Side-chain changes in a minibinder against a DUF433 domain-containing protein

The surface covered by the binder lies on a DUF433 domain-containing protein from Poribacteria bacterium. It spans helices and neighbouring loops, where a nonpolar patch is bordered by acidic and basic side chains. The binder, a helical protein of 71 residues, meets it mainly through its first helix. None of these binders has been made or assayed, and all structures and outcomes are computed.

Target sequence: MKKSMNKVNKMPKRTYKRVNLGKYIVADPYICHGKPTFKGTRKMVHCLIEAFESGFSIDELVDEAELPRAAIVEAIELAAKAVKKYYSVPYPKPKPIEEVIKEEAASSGGVTAGDKG

Starting binder sequence: SARRYVMRLYLYMTFSDSEKDAIRRFVKKVGDAEKARRYMRLFLEQKDYFDLDLDPEEMERLLEEAIREVQ

The two are predicted to dock like this:
């Protein structure tokens, strides 16, 4: 097989899915090895976040990266969601209000809540 | 700082229609030929981090061309 059939026969591109992450941001497996980028560019979201760490302001990034301000805000929102999603630890779930009310009714009949050490 | 200018070069390289235009813009922003050369070397050392498929010899050639045109 000597023709450009390689793009058809050997690499079924449809097994790697593009993920839309917002209005301005996409993770495309064929762009930057699937790292999130701004749509229509090879500008990686995590590098934009690093630019803030290096001292850039939003206004500087609007000008020098030529991104809409809304795109930069979306990148910050995505980063905040990722921090929450990937670095949260297990926590005691809040009790349903019905359970709280039931527990308070049961405890008001005999003792204070002074069972604390 | 050097890292700030390395990030600036990255931003220009991922925005501009051509590497030549990105490098010209970068040289104007740095304003000093020796600093521009140093920052380009630092940037090229990190090309894998930036996920850029760059030819270092071509980048350095374009840098010297831009230095002559801007400086």
């Amino acid at each position: 097989m000597k023709k450009s059939m390689n793009k058809v026969n050997k690499m079924p591109k449809r097994t790697y899915k593009r993920v839309n992450l917002g209005k301005y941001i996409v993770a495309d497996p064929y762009i930057c090895h699937g790292k999130p980028t701004f749509k229509g560019t090879r500008k990686m979201v995590h590098c934009l976040i690093e630019a803030f760490e290096s001292g850039f302001s939003i206004d500087e990034l609007v000008d020098e990266a030529e991104l809409p301000r809304a795109a930069i805000v979306e990148a910050i929102e995505l980063a905040a969601k990722a921090v929450k999603k990937y670095y949260s630890v297990p926590y005691p779930k809040p009790k349903p209000i019905e359970e709280v009310i039931k527990e308070e009714a049961a405890s008001s009949g005999g003792v204070t809540a002074g069972d604390k050490g | 700082s050097a890292r700030r200018y390395v990030m600036r070069l990255y931003l220009y390289m991922t925005f501009s229609d051509s590497e030549k235009d990105a490098i010209r813009r970068f040289v104007k922003k740095v304003g000093d030929a020796e600093k521009a050369r140093r920052y380009m070397r630092l940037f090229l050392e990190q090309k894998d981090y930036f996920d850029l498929d760059l030819d270092p010899e071509e980048m350095e050639r374009l840098l010297e061309e831009a230095i002559r045109e801007v400086q």

Each variant carries one swap in the binder and is compared with the parent, the best design up to that point.

The first variant changes aspartate 51 to isoleucine. This loop residue rests against the target's Cys32, His33 and Met44, hydrogen-bonds to His33 and, through its backbone, to Arg42, and forms a salt bridge with Lys35. The variant underperforms in silico. It has no reliable docked position; perhaps a side chain that branches so near the backbone fits this loop poorly.

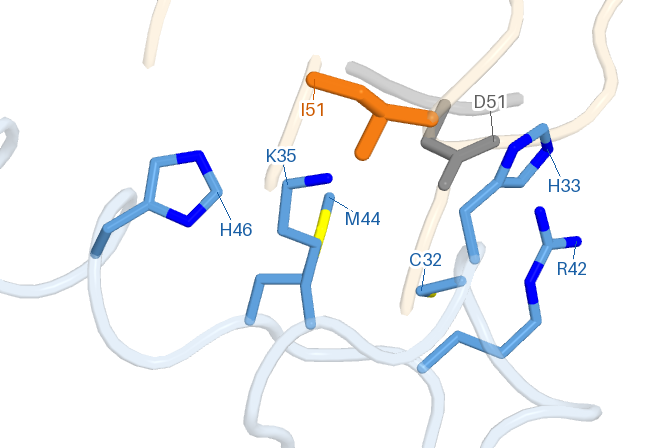
Aspartate 51 to isoleucine near the target's His33, Lys35 and Met44, with the old side chain gray, the new one orange and target residues blue. Only one of the repeated predictions is pictured each time, with dashes for its possible hydrogen bonds; some don't hold up in repeat predictions, and the text doesn't count them.

Leucine 11 to lysine alters a first-helix residue that lies on the target's Phe56 and Ala65 and makes a backbone hydrogen bond to Lys43. The swap is predicted to weaken binding greatly. No dependable arrangement of the complex emerges, probably because burying a charge against nonpolar groups is costly.

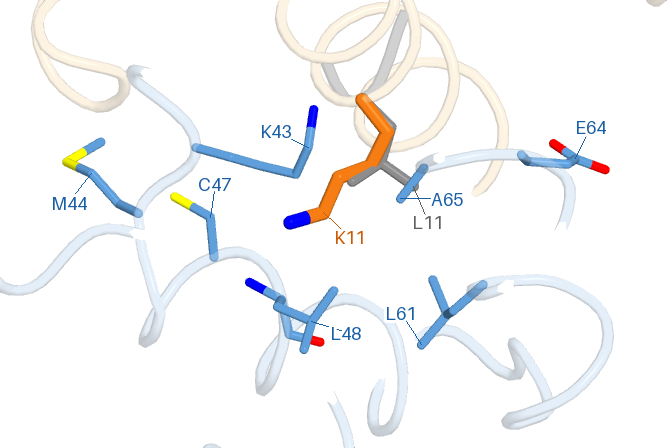
Leucine 11 to lysine, overlaid on the parent's pose, near the target's Lys43, Leu61 and Ala65.

Aspartate 51 to methionine returns to the loop residue that pairs with the target's His33 and Lys35. Predicted binding is essentially unchanged, and the parent stays. Methionine lies against the target's Cys32, His33, Lys35 and Met44 and keeps the backbone bond to Arg42, although the binder's Thr14 loses its bond to the target's Lys43. Flexible packing apparently makes up for the missing charge.

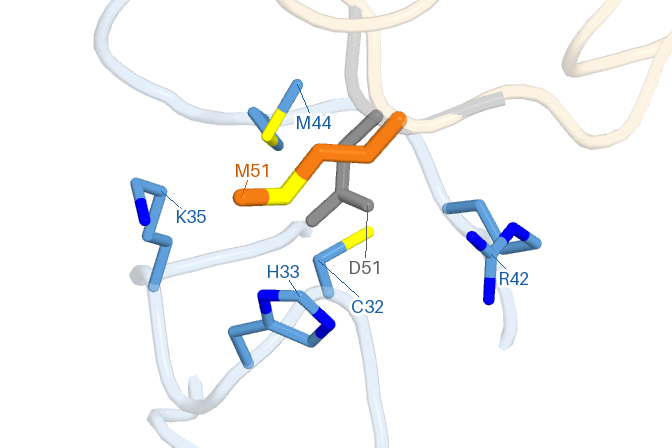
Aspartate 51 to methionine beside the target's Cys32, His33, Lys35 and Met44.

Changing aspartate 51 to tyrosine puts a ring in place of the same partner of the target's His33 and Lys35. This variant matches the parent in silico. The ring covers the same residues as methionine but gives up the bond to the target's Arg42, which gains a salt bridge with the binder's Glu19. The site seems to tolerate bulk, suggesting that isoleucine's difficulty is one of shape.

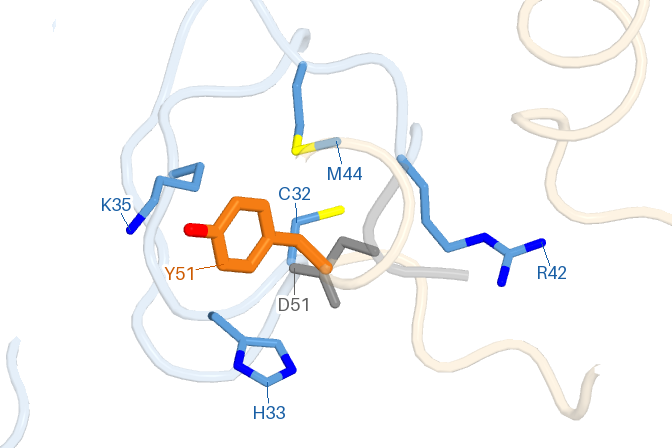
Aspartate 51 to tyrosine beside the target's His33, Lys35, Arg42 and Met44.

Arginine 3 to leucine replaces a first-helix residue that forms a salt bridge with the target's Glu50. The swap is predicted to leave binding much as it was. Leucine makes no lasting contact, but the binder shifts and its Tyr10 hydrogen-bonds to the target's Glu50 in place of Met44. The rearrangement may compensate for the lost bridge.

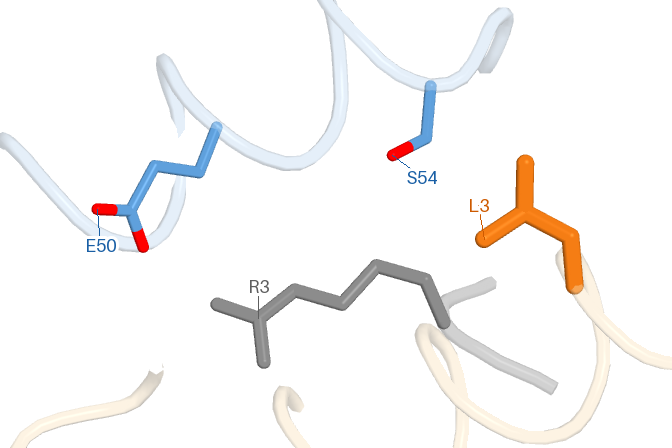
Arginine 3 to leucine near the target's Glu50 and Ser54.

In the third helix, tyrosine 49 to arginine changes a residue that leans on the target's Glu50 and hydrogen-bonds to it. The variant performs on a par with the parent in silico. Arginine forms a salt bridge with that glutamate, so one suitable partner for the carboxylate seems simply to replace another.

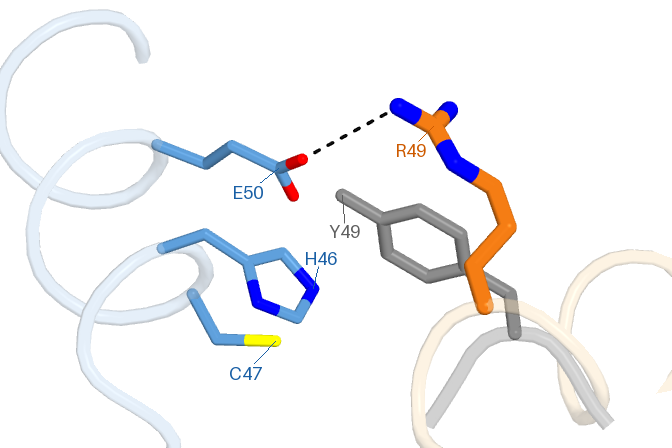
Tyrosine 49 to arginine near the target's His46, Cys47 and Glu50.

Leucine 11 to glutamine revisits the side chain seated on the target's Phe56 and Ala65. Predicted binding diminishes sharply. As with lysine, the binder cannot be placed with confidence. Glutamine is neutral, so the patch appears to disfavor polar groups whether or not they are charged.

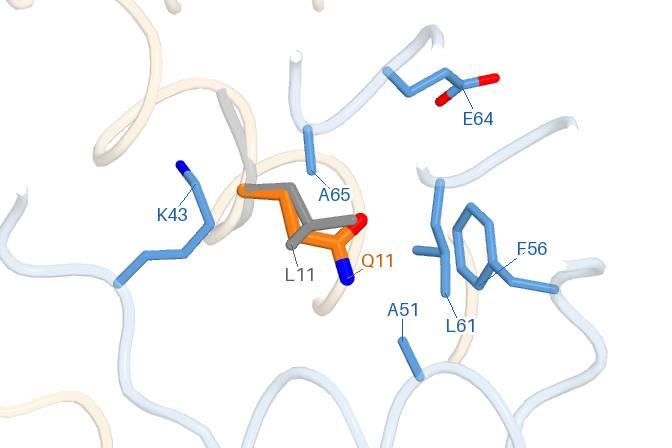
Leucine 11 to glutamine, overlaid on the parent's pose, near the target's Phe56, Leu61 and Ala65.

Arginine 4 to tyrosine concerns a first-helix residue that touches the target's Phe56, hydrogen-bonds to the backbone of Gly55 and forms a salt bridge with Glu60. Binding is predicted to hold about steady. The ring lies along the target's Ser54, Gly55 and Phe56 and hydrogen-bonds to Glu60, while the binder's Tyr12 loses contact with the target's Glu64. The gains and losses plausibly cancel.

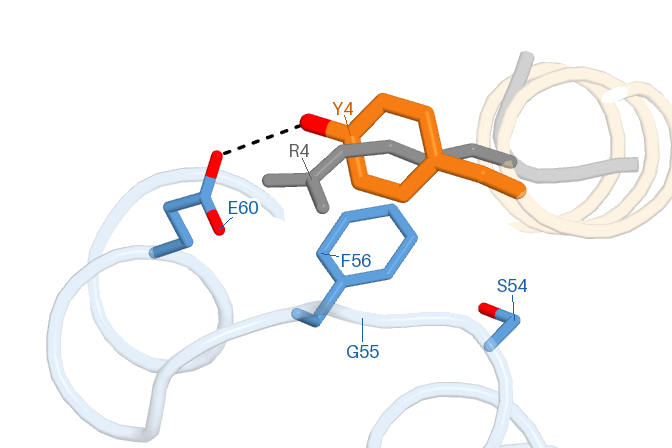
Arginine 4 to tyrosine beside the target's Ser54, Gly55, Phe56 and Glu60.

Arginine 4 to lysine offers a different base at the position that links the target's Gly55 and Glu60. The variant outperforms the parent in silico and takes its place. Lysine keeps both polar interactions and rests along the target's Ser54, Gly55 and Phe56. Its slimmer chain may follow this surface more closely while still delivering a charge.

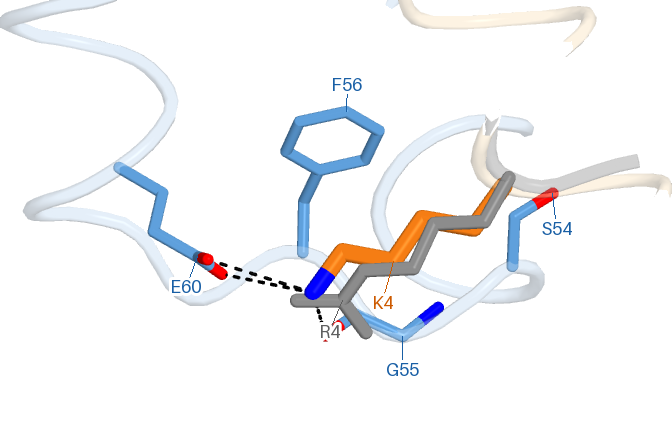
Arginine 4 to lysine beside the target's Ser54, Gly55, Phe56 and Glu60.

Isoleucine 23 to valine shortens a second-helix residue with no persistent target contact. The swap is predicted to weaken binding. Valine does not reach the target either, and the only gain is a contact between the binder's Met7 and the target's Phe56. The interface does not explain the result, though poorer packing within the binder might.

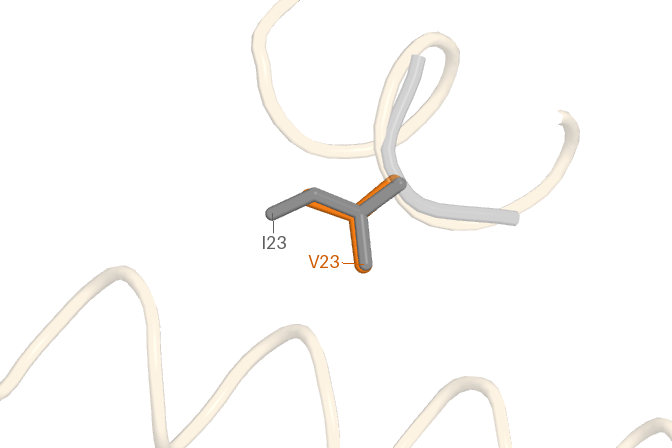
Isoleucine 23 to valine, with no target residue near enough to be drawn.

Phenylalanine 50 to leucine replaces a third-helix ring that sits against the target's Cys47. This variant underperforms in silico. Leucine falls out of contact, and the binder's Arg3 and Tyr49 lose their polar links to the target's Glu50. The ring's reach probably helps to steady this side of the interface.

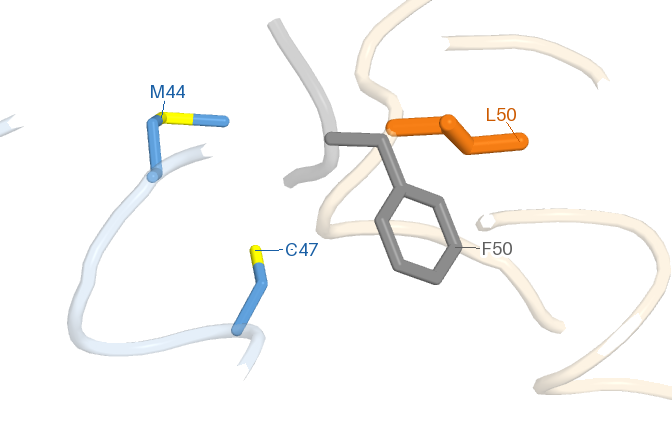
Phenylalanine 50 to leucine near the target's Met44 and Cys47.

Arginine 8 to threonine changes a first-helix residue that stretches over the target's Phe56 and Glu64 and forms a salt bridge with the latter. The swap is predicted to diminish binding. Threonine only grazes those residues, so it likely lacks both the length and the charge that suit this acidic edge.

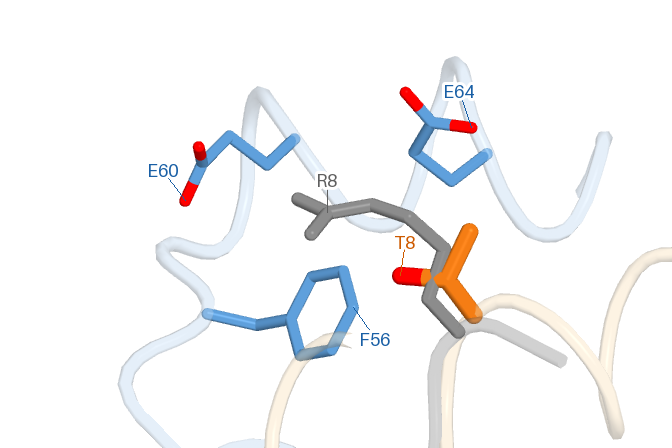
Arginine 8 to threonine near the target's Phe56, Glu60 and Glu64.

Methionine 7 to tyrosine acts on a first-helix residue lying against the target's Cys47 and Glu50. It is predicted to boost binding, and the variant becomes the parent, with Lys4 retained. Tyrosine also covers the target's Ala51 and hydrogen-bonds to Glu50. The binder's Arg3 gives up its bridge to that glutamate, while its Arg8 gains one to the target's Glu60. A ring with a polar tip seems well matched to a nonpolar surface beside an acid.

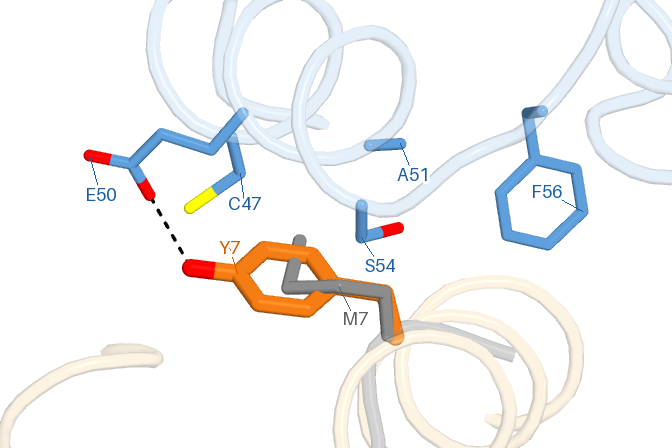
Methionine 7 to tyrosine beside the target's Cys47, Glu50 and Ala51.

Threonine 14 to serine trims a methyl group from a first-helix residue that hydrogen-bonds to the target's Lys43 in this parent. Predicted binding scarcely moves, and the swap is not kept. Serine still touches that lysine without the bond, which suggests that neither bond nor methyl contributes much.

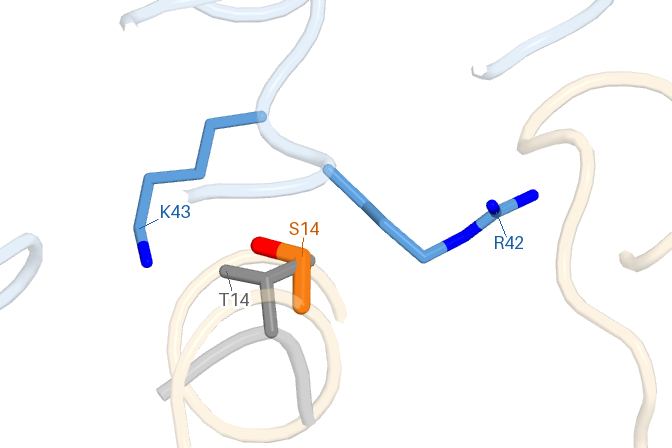
Threonine 14 to serine near the target's Arg42 and Lys43.

Tyrosine 10 to phenylalanine alters a first-helix residue that touches the target's Cys47 and hydrogen-bonds to the backbone of Met44. The variant underperforms by a wide margin in silico. The ring stays on the cysteine, but the bond is gone, and the binder's Tyr49, Phe50 and Asp51 each lose a contact. The hydroxyl appears to anchor this whole region.

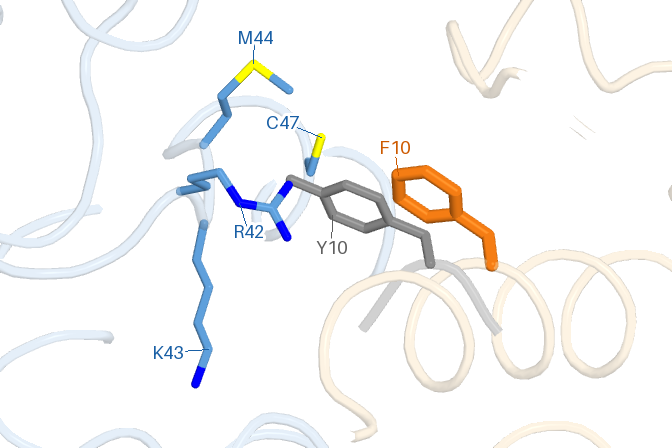
Tyrosine 10 to phenylalanine near the target's Arg42, Met44 and Cys47.

Lysine 4 to methionine changes the residue that binds the target's Gly55 backbone and Glu60. Binding is predicted to weaken. Methionine preserves the packing on the target's Ser54, Gly55 and Phe56 but makes neither polar interaction, and the binder's Arg8 also lets go of the target's Glu60. Since arginine, tyrosine and lysine all engage that glutamate, a polar tip seems to matter here.

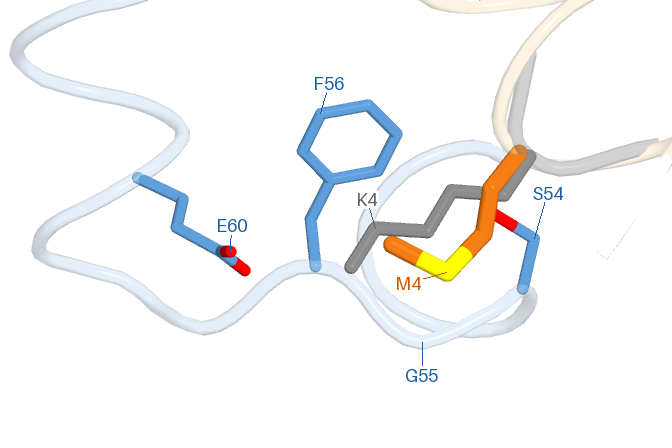
Lysine 4 to methionine beside the target's Ser54, Gly55, Phe56 and Glu60.

Lysine 29 to leucine involves a second-helix residue that only brushes the target's Glu64 in this parent. The swap is predicted to diminish binding severely. Leucine makes no stable contact, and the binder's Tyr12 no longer leans on that glutamate. These small changes hardly account for the loss; longer-range attraction to the acidic surface may be involved.

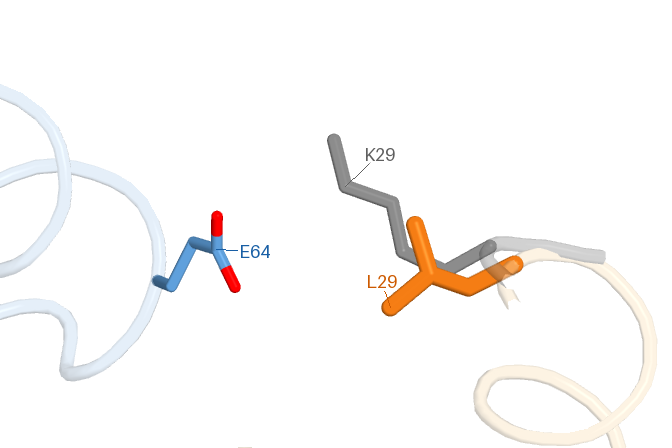
Lysine 29 to leucine near the target's Glu64.

Tyrosine 10 to threonine puts a smaller hydroxyl-bearing residue in place of the one that contacts the target's Met44 backbone and Cys47. Predicted binding weakens markedly. The complex has no well-defined geometry. Together with the phenylalanine result, this suggests that the site needs a hydroxyl held out at the length of a ring.

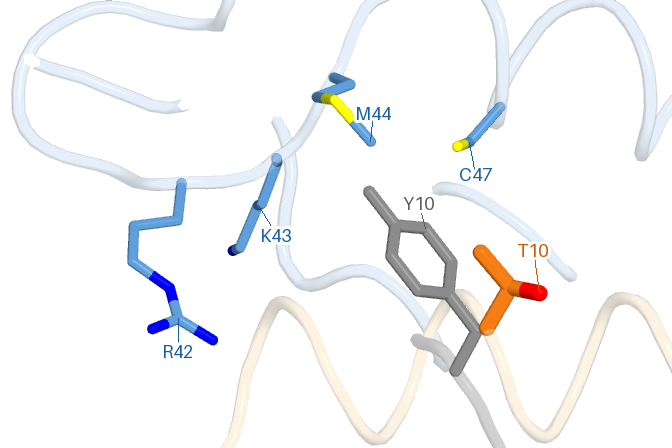
Tyrosine 10 to threonine near the target's Arg42, Met44 and Cys47.

Phenylalanine 15 to glycine removes a side chain, in the loop after the first helix, that lies against the target's Lys43, Glu64, Ala65 and Glu66. The variant far outperforms the parent in silico and is kept. Glycine itself makes little contact, but the binder's Ser16 now hydrogen-bonds to the target's Glu66 through both backbone and side chain, and the binder's Thr14 settles against the target's Arg42. Less bulk and a freer backbone probably let the loop adopt a better fit.

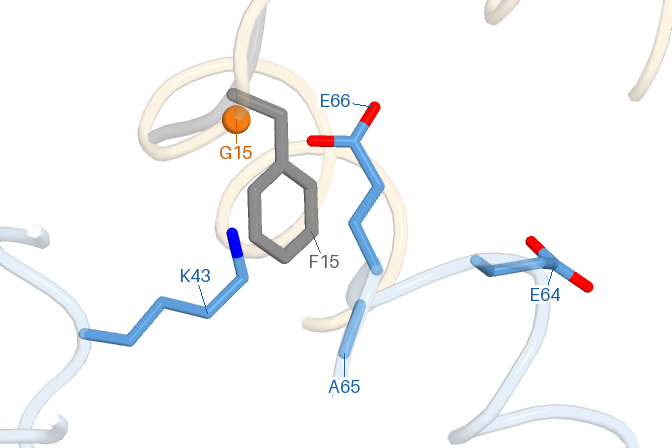
Phenylalanine 15 to glycine near the target's Lys43, Glu64, Ala65 and Glu66.

This design is the best overall, combining arginine 4 to lysine, methionine 7 to tyrosine and phenylalanine 15 to glycine. It greatly outperforms the starting binder in silico, and its interface is modelled with confidence.

Final binder sequence: SARKYVYRLYLYMTGSDSEKDAIRRFVKKVGDAEKARRYMRLFLEQKDYFDLDLDPEEMERLLEEAIREVQ

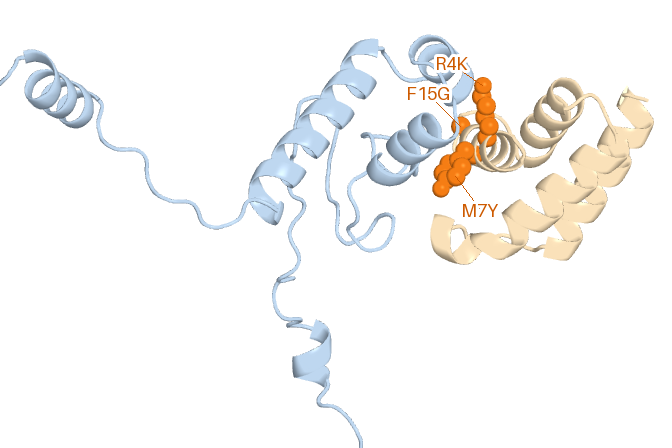
The final complex, with the target pale blue, the binder pale orange and the side chains that differ from the start as orange spheres.

Against this target, the predictions favor a binder whose first helix carries a nonpolar Leu11 over the target's Phe56 and Ala65, a Tyr10 reaching the target's Met44 backbone, and a Tyr7 that covers the target's Cys47 and Ala51 while bonding to Glu50. The binder's Phe50 supports this core. Long basic side chains, the binder's Lys4 and Arg8, suit the target's Glu60 and Glu64, and the binder's Lys29 is worth keeping despite its slight contact. Glycine is favored at binder position 15, with the adjacent Ser16 engaging the target's Glu66. Binder positions 3, 14, 49 and 51 tolerate the alternatives tried, apart from isoleucine at 51. The predictions argue against polar residues at 11, loss of the hydroxyl or its reach at 10, nonpolar replacements at 4 and 29, smaller residues at 8, 23 and 50, and a bulky ring at 15.